# A helical minibinder for a bacterial plasmid stabilization protein

This site posed a problem of mixed chemistry. On the target, a bacterial plasmid stabilization system protein, arginines lay beside nonpolar side chains and an exposed aspartate, so the 89-residue binder had to accommodate both charges without burying either unpaired. All structures and outcomes here were computed from modelled interfaces, and none was measured.

Target sequence: MSPRRRLVFRPGARAEIREARGWYEARVAGLGRRFLADLDATMTHIVERPEMYQAIADSSGDRRALLRRFPYSVVYRVTSAEIVVLACLHHRQDLDAWRPPAR

Starting binder: MSKLNEKIVKELLKIYKKLKKKVEEDIDYLDLYQEIKTLIFNVEDEQSPESIIEQMEEVIKNAKKLDTKDKKLAKEIIKLAKKFIKKLS

Predicted starting complex, target first:
Amino acid sequence: MSPRRRLVFRPGARAEIREARGWYEARVAGLGRRFLADLDATMTHIVERPEMYQAIADSSGDRRALLRRFPYSVVYRVTSAEIVVLACLHHRQDLDAWRPPAR
Amino acid sequence: MSKLNEKIVKELLKIYKKLKKKVEEDIDYLDLYQEIKTLIFNVEDEQSPESIIEQMEEVIKNAKKLDTKDKKLAKEIIKLAKKFIKKLS
């Protein structure tokens, strides 16, 4: 059986997650923690079934998973050994203008 | 599950619980938290010793990124990973 793939975060995605957590925490104490819990659950689903979420058009197969409780999406790429988290974007961001990182 | 794998999971769960609390307050723990979570699953799934050793080596690499922020936890994780690499070898 193949092992579950490692999650690897691009620096930009990590920065976006940090920013989102901070934004929510500043609004309501504890809300940033709830954002991270929703993100964590979403990442668990991505690792379990990486090909289940919708592929992004014109992205060479990069995929988008929507968080359940927060208006954010995780953009990721599946390789043989890794799931690369490329971005964590608020739904009001224009995904059609988003460009995957080189490579 | 083998006795060694049971011991590995037990020790990794202790680390997992610490990291889960840390990441709630500081995203710098995110990569290591996710990597430990994946490693526990793969040990429970009885993946090959070679695969688990490779993942332990990645854990060491990620733990070193925390050396300046949380030297005590980084050293704890590195020591544990090196111990299990030796036992799996």

The binder's second helix initially made most of the contacts, running from the target's Arg14 and Arg18 past Phe9 and Asp40 to its N-terminus. Each design was compared with the parent sequence, the best found up to that point. Substituted residues always belong to the binder, and their contact partners to the target.

## 1. Positions 37 and 41

Relative to the parent sequence, proline in place of Lys37 and tyrosine in place of Phe41 seemed to strongly disfavor complex formation in the model. No reliable pose emerged. Both sat in helix 2, where Lys37 had paired with Asp40 and hydrogen-bonded to Thr44, and Phe41 had rested against Arg4. Proline could replace neither lysine bond and may have kinked the helix.

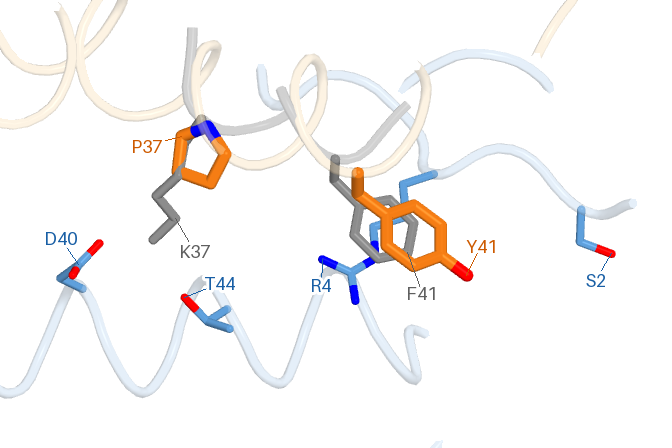
Tyr41 and Pro37 near the target's Arg4, Asp40 and Thr44, with old side chains gray, new ones orange and target residues blue. The close-ups each come from a single predicted structure, whose polar contacts are dashed; the description keeps to bonds found in a majority of the models.

## 2. Positions 30, 38, 47 and 51

With phenylalanine in place of Leu30, aspartate in place of Thr38, tryptophan in place of Gln47 and isoleucine in place of Ser51, the design was predicted to be a much weaker binder. It could not be placed confidently. Leu30 and Thr38, in helix 2, had contacted Phe9 and Arg4, while Gln47 in the following loop had bonded to Met1's backbone. Added bulk may have crowded the interface.

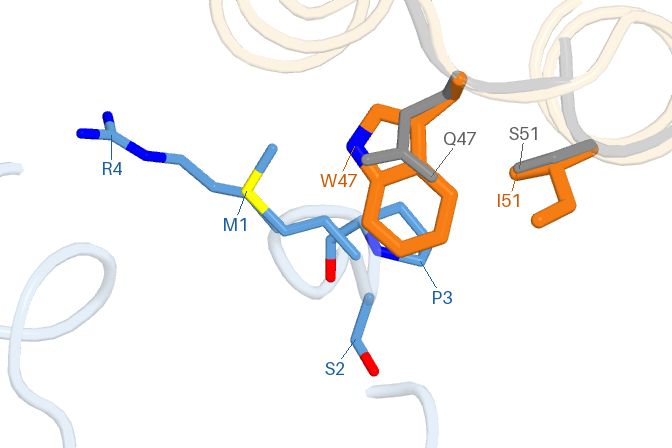
Trp47 and Ile51, overlaid on the parent pose, near target residues Met1 through Arg4.

## 3. Positions 33, 35, 54 and 58

With phenylalanine in place of Tyr33, serine in place of Glu54 and glutamine in place of both Glu35 and Glu58, the binder outperformed the parent sequence in the prediction. In helix 2, Phe33 still lay against Asp40 without tyrosine's hydrogen bond. Gln35 and, in helix 3, Gln58 contacted Arg6 without the former salt bridges, and position 54 still had no steady partner. Elsewhere, binder Gln34 reached Met43 and binder Asp45 paired with Arg4. The lost polar bonds may barely have repaid their desolvation cost. All four substitutions were kept.

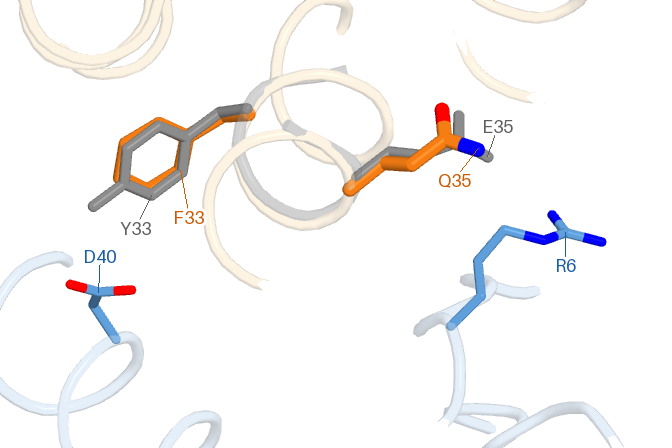
Phe33 and Gln35 with the target's Asp40 and Arg6.

## 4. Positions 25, 31 and 38

The predicted binding call for phenylalanine in place of Glu25, alanine in place of Asp31 and tyrosine in place of Thr38 was a large loss. The modelled pose was uncertain. Glu25 in helix 1 had paired with Arg21, and Asp31 in helix 2 with Arg14, also bonding to Phe9's backbone. Nonpolar replacements could not supply these bonds, and tyrosine may have been too large beside Arg4.

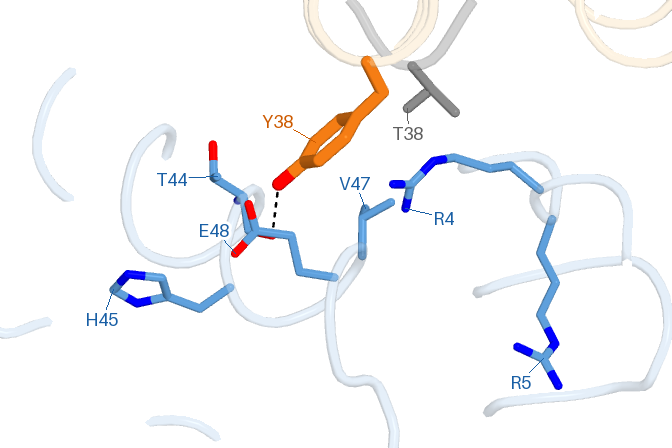
Tyr38 with target residues including Arg4, Thr44 and Val47.

## 5. Positions 30, 31 and 34

Valine in place of Leu30, glycine in place of Asp31 and serine in place of Gln34 were predicted to strongly disfavor complex formation. No dependable arrangement was found. All three original residues had touched Phe9 from helix 2, with Gln34 also reaching Leu7, Met43 and Asp40. Shortening them together probably hollowed out the interface and loosened the helix.

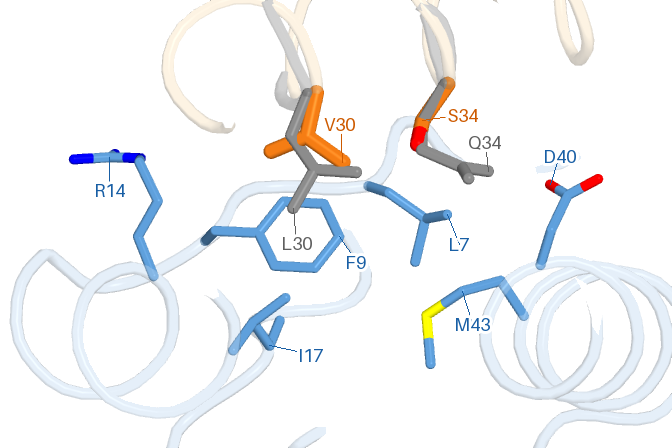
Ser34 and Val30, overlaid on the parent pose, near the target's Leu7, Phe9, Asp40 and Met43.

## 6. Positions 23, 25 and 37

The design with isoleucine in place of Val23, arginine in place of Glu25 and tyrosine in place of Lys37 was probably a far weaker binder, according to the model. Its placement was unresolved. Val23 had only grazed Leu36, but the other substitutions removed charges complementary to Arg21 and Asp40. Arg25 may also have been repelled by Arg21.

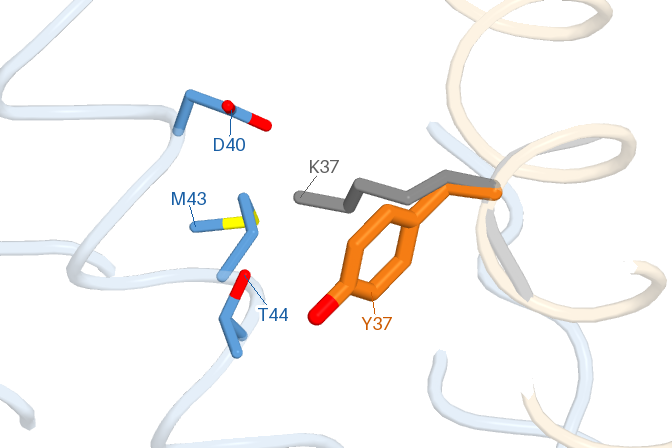
Tyr37, overlaid on the parent pose, near the target's Asp40, Met43 and Thr44.

## 7. Positions 25, 28 and 42

With proline in place of both Glu25 and Asn42, and valine in place of Asp28, the modelled binder fell far short of the parent sequence. It had no trustworthy pose. The acids had paired with Arg21 and Arg18, and Asn42, late in helix 2, had bonded to Arg4's backbone. Besides removing those side chains, the substitutions plausibly distorted the helices, since proline lacks a backbone NH.

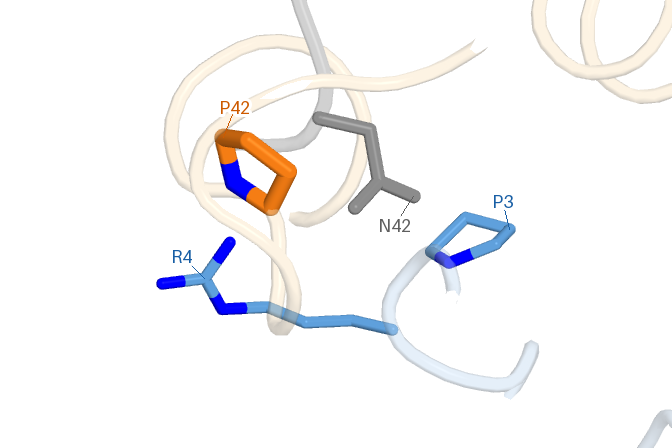
Pro42, overlaid on the parent pose, beside the target's Pro3 and Arg4.

## 8. Positions 24, 30, 42 and 47

The computed call for phenylalanine in place of both Glu24 and Leu30, aspartate in place of Asn42 and arginine in place of Gln47 was a large loss. The pose shifted, and both rings spread over the target helix bearing Leu36 and Asp40. However, Asp42 and Arg47 lost the hydrogen bonds to the backbones of Arg4 and Met1. Broader packing apparently did not compensate for a looser hold on the target's N-terminus.

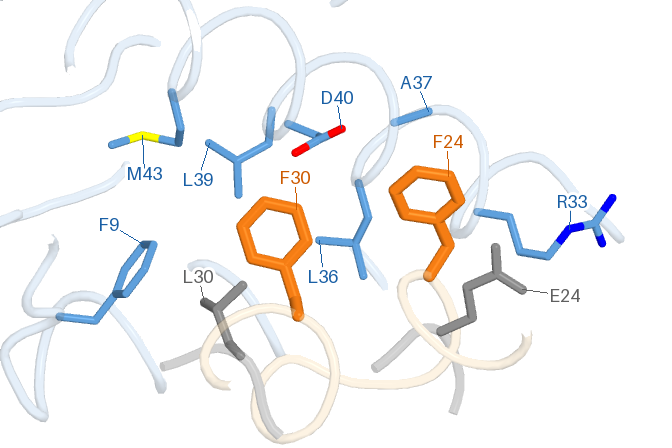
Phe24 and Phe30 with the target's Phe9, Arg33, Leu36, Asp40 and Met43.

## 9. Positions 23 and 38

Lysine in place of Val23 and isoleucine in place of Thr38 seemed to favor complex formation in the model. From helix 1, Lys23 formed a salt bridge with Asp40, where valine had only brushed Leu36. Ile38 kept the Arg4 contact and reached Val47, a natural partner for a nonpolar branch. The pose shifted, with binder Asp26 gaining a salt bridge to Arg18 and binder Glu25 losing its own to Arg21. Either substitution could have driven the gain, and both were carried forward.

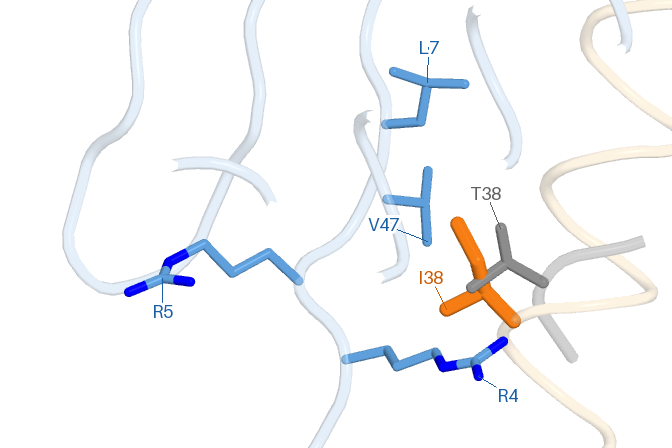
Ile38 with the target's Arg4, Arg5, Leu7 and Val47.

## 10. Positions 25, 27, 30 and 55

With lysine in place of Glu25, valine in place of both Ile27 and Leu30, and histidine in place of Gln55, the design was expected to bind far more weakly. No convincing complex formed in the model. In helix 2, Ile27 had covered Phe9 and Ile17, and Leu30 now met Leu36 and Leu39. Valines were perhaps too short for these nonpolar surfaces, while Lys25 brought positive charge near Arg21.

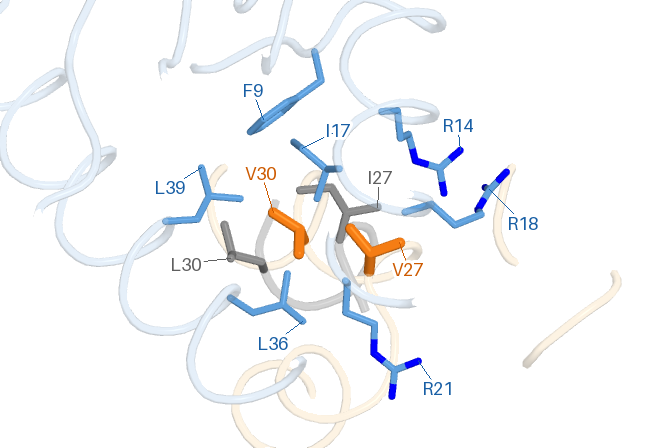
Val27 and Val30 with the target's Phe9, Ile17, Leu36 and Leu39.

## 11. Positions 33, 34 and 45

With tyrosine in place of both Phe33 and Gln34, and isoleucine in place of Asp45, all in helix 2, the binder was predicted to underperform the parent sequence badly. Both tyrosines hydrogen-bonded to Asp40, and Ile45 settled against Met1 and Pro3. Yet Gln34's bonds to Thr44 and the Asp40 backbone disappeared, and helix 1 lost some contacts. The compact amide may have fitted this partly polar spot better than a ring.

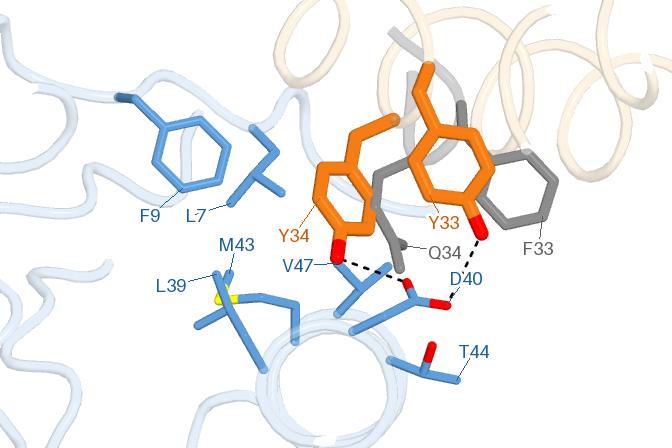
Tyr34 and Tyr33 with the target's Leu7, Phe9, Asp40, Met43 and Thr44.

## 12. Positions 23, 38 and 54

The predicted call for glutamate in place of Lys23, threonine in place of Ile38 and glutamate in place of Ser54 was a large loss. Glu23 put negative charge beside Asp40, Thr38 no longer reached Val47, and Glu54 lacked the hydrogen bond that serine had by then made to Arg6. Charge repulsion and reduced packing probably both contributed.

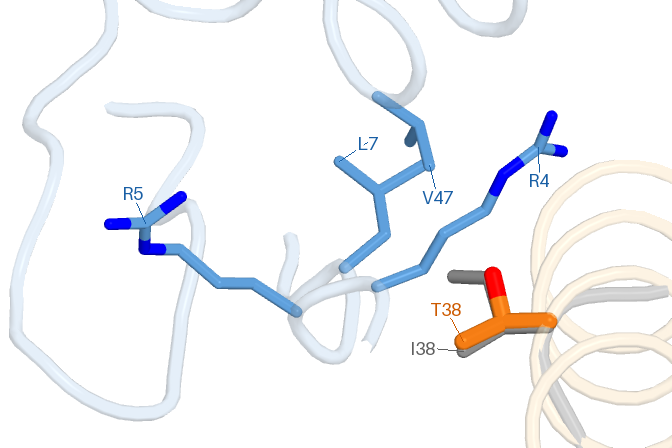
Thr38 with the target's Arg4, Arg5, Leu7 and Val47.

## 13. Positions 24, 41, 55 and 65

Isoleucine in place of Glu24, leucine in place of both Phe41 and Lys65, and proline in place of Gln55 were computed to strongly disfavor complex formation. The binder found no reliable position. Glu24 had lain against Arg33 and Ala37, Phe41 against Met1 and Arg4, and Gln55 against Arg6. Proline may have disrupted helix 3, masking any benefit from removing Lys65's charge near Arg14.

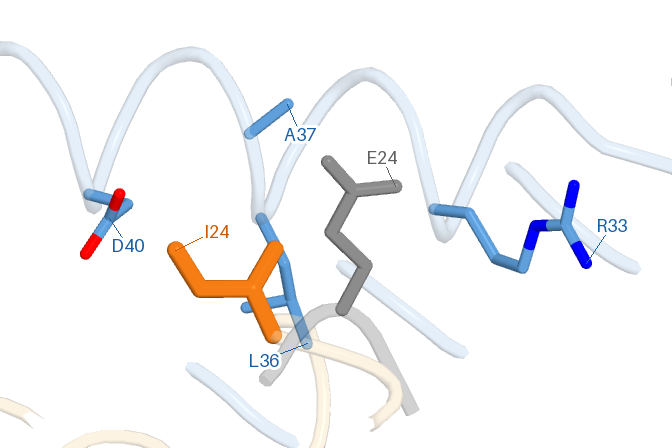
Ile24, overlaid on the parent pose, near the target's Arg33, Leu36, Ala37 and Asp40.

## 14. Positions 28, 31 and 35

With glutamate in place of both Asp28 and Asp31, and methionine in place of Gln35, the design was predicted to be about as good a binder. Glu28 kept Arg18 but lost Arg14, while Glu31 kept Arg14 and bonded to Phe9's backbone. Met35, like glutamine, scarcely reached Leu7. Charge seemed to matter more than length at these helix 2 acids. The parent sequence was retained.

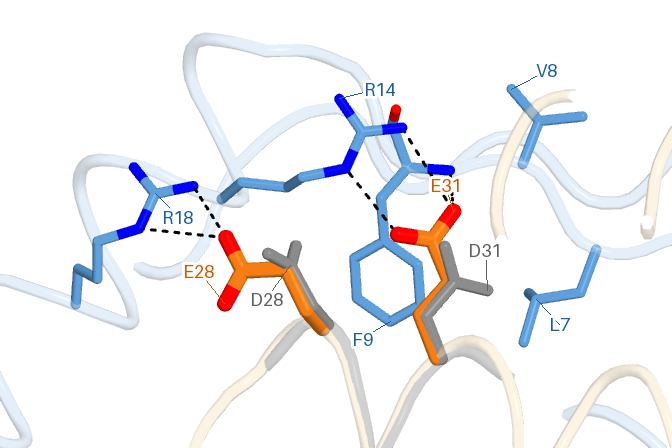
Glu31 and Glu28 with the target's Phe9, Arg14 and Arg18.

## 15. Positions 45, 51 and 65

With glutamate in place of Asp45 and isoleucine in place of both Ser51 and Lys65, the binder outperformed the parent sequence in the model. The longer Glu45 lay against Met1, which aspartate had only skimmed. In helix 3, Ile51 gained a nonpolar contact with Pro3, and Ile65 removed a positive charge beside Arg14. Binder Gln47 also regained its bond to Met1's backbone. Better N-terminal packing and less repulsion were both plausible causes. All three substitutions were kept.

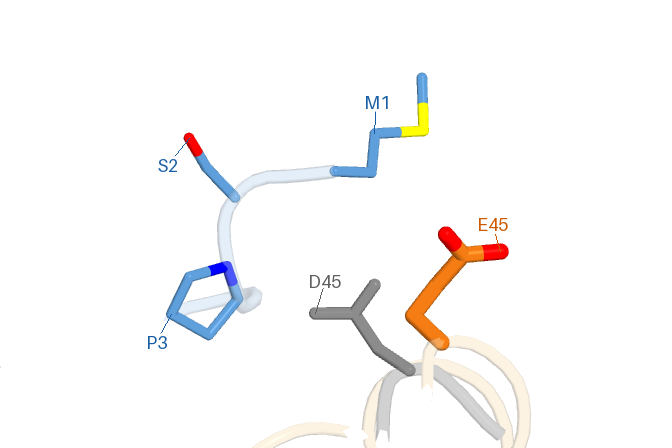
Glu45 with the target's Met1, Ser2 and Pro3.

## 16. Positions 26, 35 and 38

The computed call for serine in place of Asp26, histidine in place of Gln35 and methionine in place of Ile38 was a large loss. Ser26, in the loop before helix 2, gave up the salt bridge to Arg18. His35 preserved glutamine's contacts with Leu7, and Met38 added Leu7 to isoleucine's partners. The missing bridge was the clearest suspect, though the contacts hardly explained so large a drop.

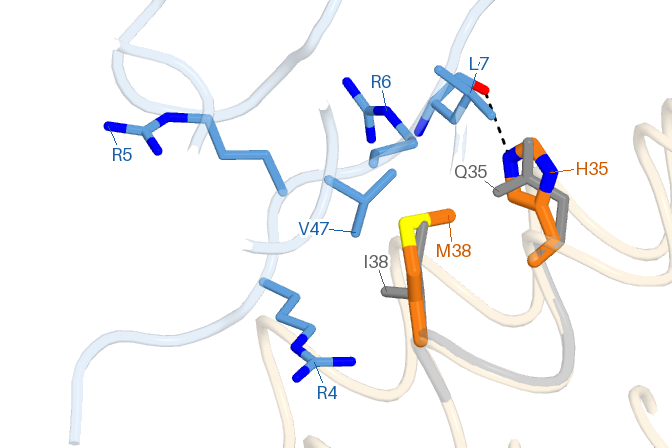
Met38 and His35 with the target's Arg4, Leu7 and Val47.

## 17. Positions 31, 41, 54 and 69

Glutamate in place of Asp31, lysine in place of Phe41, glutamine in place of Ser54 and asparagine in place of Lys69 seemed to leave predicted complex formation largely unaffected. Glu31 again held Arg14 and bonded to Phe9's backbone. Lys41 brought like charge to Arg4, and Gln54 lost the Arg6 hydrogen bond, but Asn69 in helix 3 removed like charge near Arg18. These effects may have cancelled, and the parent sequence stayed.

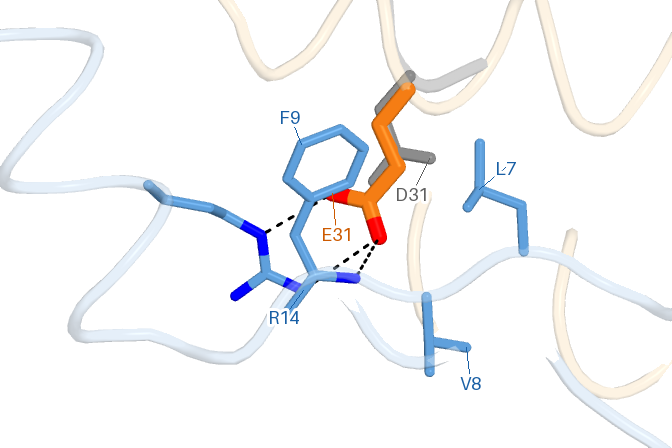
Glu31 with the target's Leu7, Val8, Phe9 and Arg14.

## 18. Positions 28, 31, 34 and 47

With lysine in place of Asp28, asparagine in place of Asp31, proline in place of Gln34 and arginine in place of Gln47, the design was expected to be a much weaker binder. Its pose remained in doubt. The acids facing Arg14 and Arg18 became positive and neutral, while proline removed the amide serving Asp40 and Thr44 and probably strained helix 2.

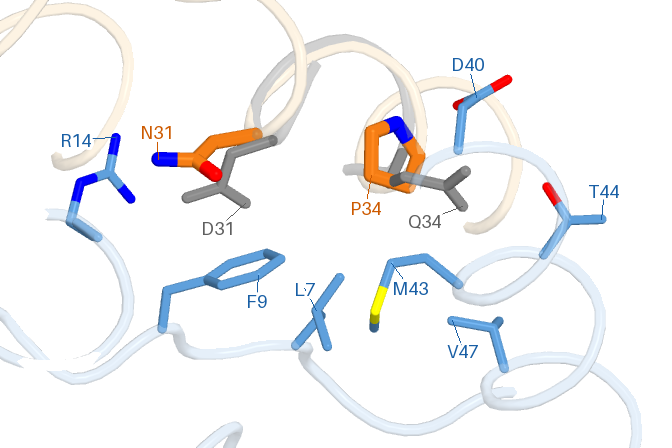
Pro34 and Asn31, overlaid on the parent pose, near the target's Phe9, Arg14, Asp40 and Thr44.

## 19. Positions 23, 47 and 55

With proline in place of Lys23, alanine in place of Gln47 and methionine in place of Gln55, the modelled binder fell well below the parent sequence. No credible pose was obtained. Gln55 had hardly touched Arg6, so the likelier causes were proline in helix 1 and the loss of side chains bonding to Asp40 and Met1's backbone.

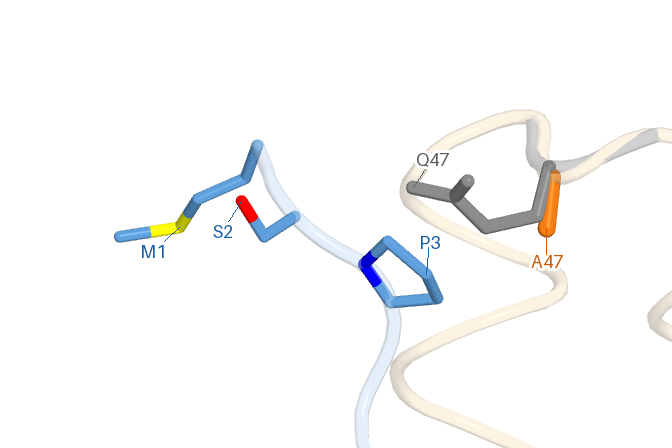
Ala47, overlaid on the parent pose, near the target's Met1, Ser2 and Pro3.

## What the predictions favored

Design 15 was the best overall, combining its substitutions with those of designs 3 and 9. It was predicted to bind far better than the starting sequence, with a confidently modelled interface.

Final binder: MSKLNEKIVKELLKIYKKLKKKKEEDIDYLDLFQQIKILIFNVEEEQSPEIIISQMEQVIKNAKILDTKDKKLAKEIIKLAKKFIKKLS

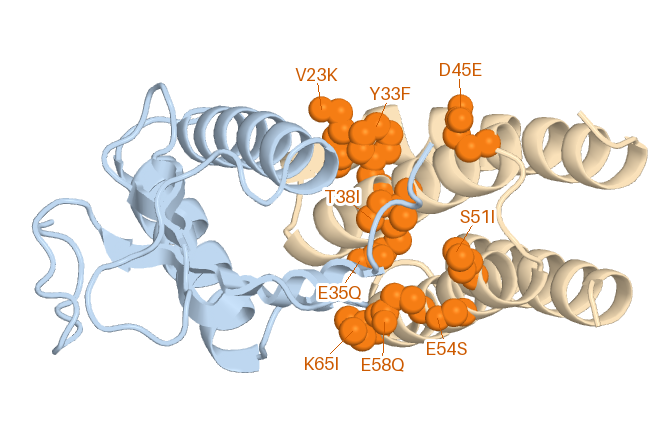
The final complex, with the target pale blue, the binder pale orange and side chains that differ from the start as orange spheres.

Because substitutions always came in groups, preferences at single positions remained inferences. The predictions favored acids at binder positions 26, 28 and 31 facing Arg18 and Arg14, with glutamate tolerated at the latter two, and lysine at 23 facing Asp40. Near Arg6, neutral polar residues sufficed.

The favored packing came from binder Ile27 against Phe9 and Ile17, Leu30 against Leu36 and Leu39, Ile38 against Val47, and Ile51 against Pro3. Binder Gln34 and Lys37 supplied hydrogen bonds around Asp40 and Thr44, while the amides of Asn42 and Gln47 held the target's N-terminal backbone.

The predictions argued against helical prolines, shortened side chains or added rings at 30 and 34, an acid at 23, and losing the acids facing Arg14 and Arg18. Extra contacts did not make up for such changes when the design also gave up well-placed polar bonds.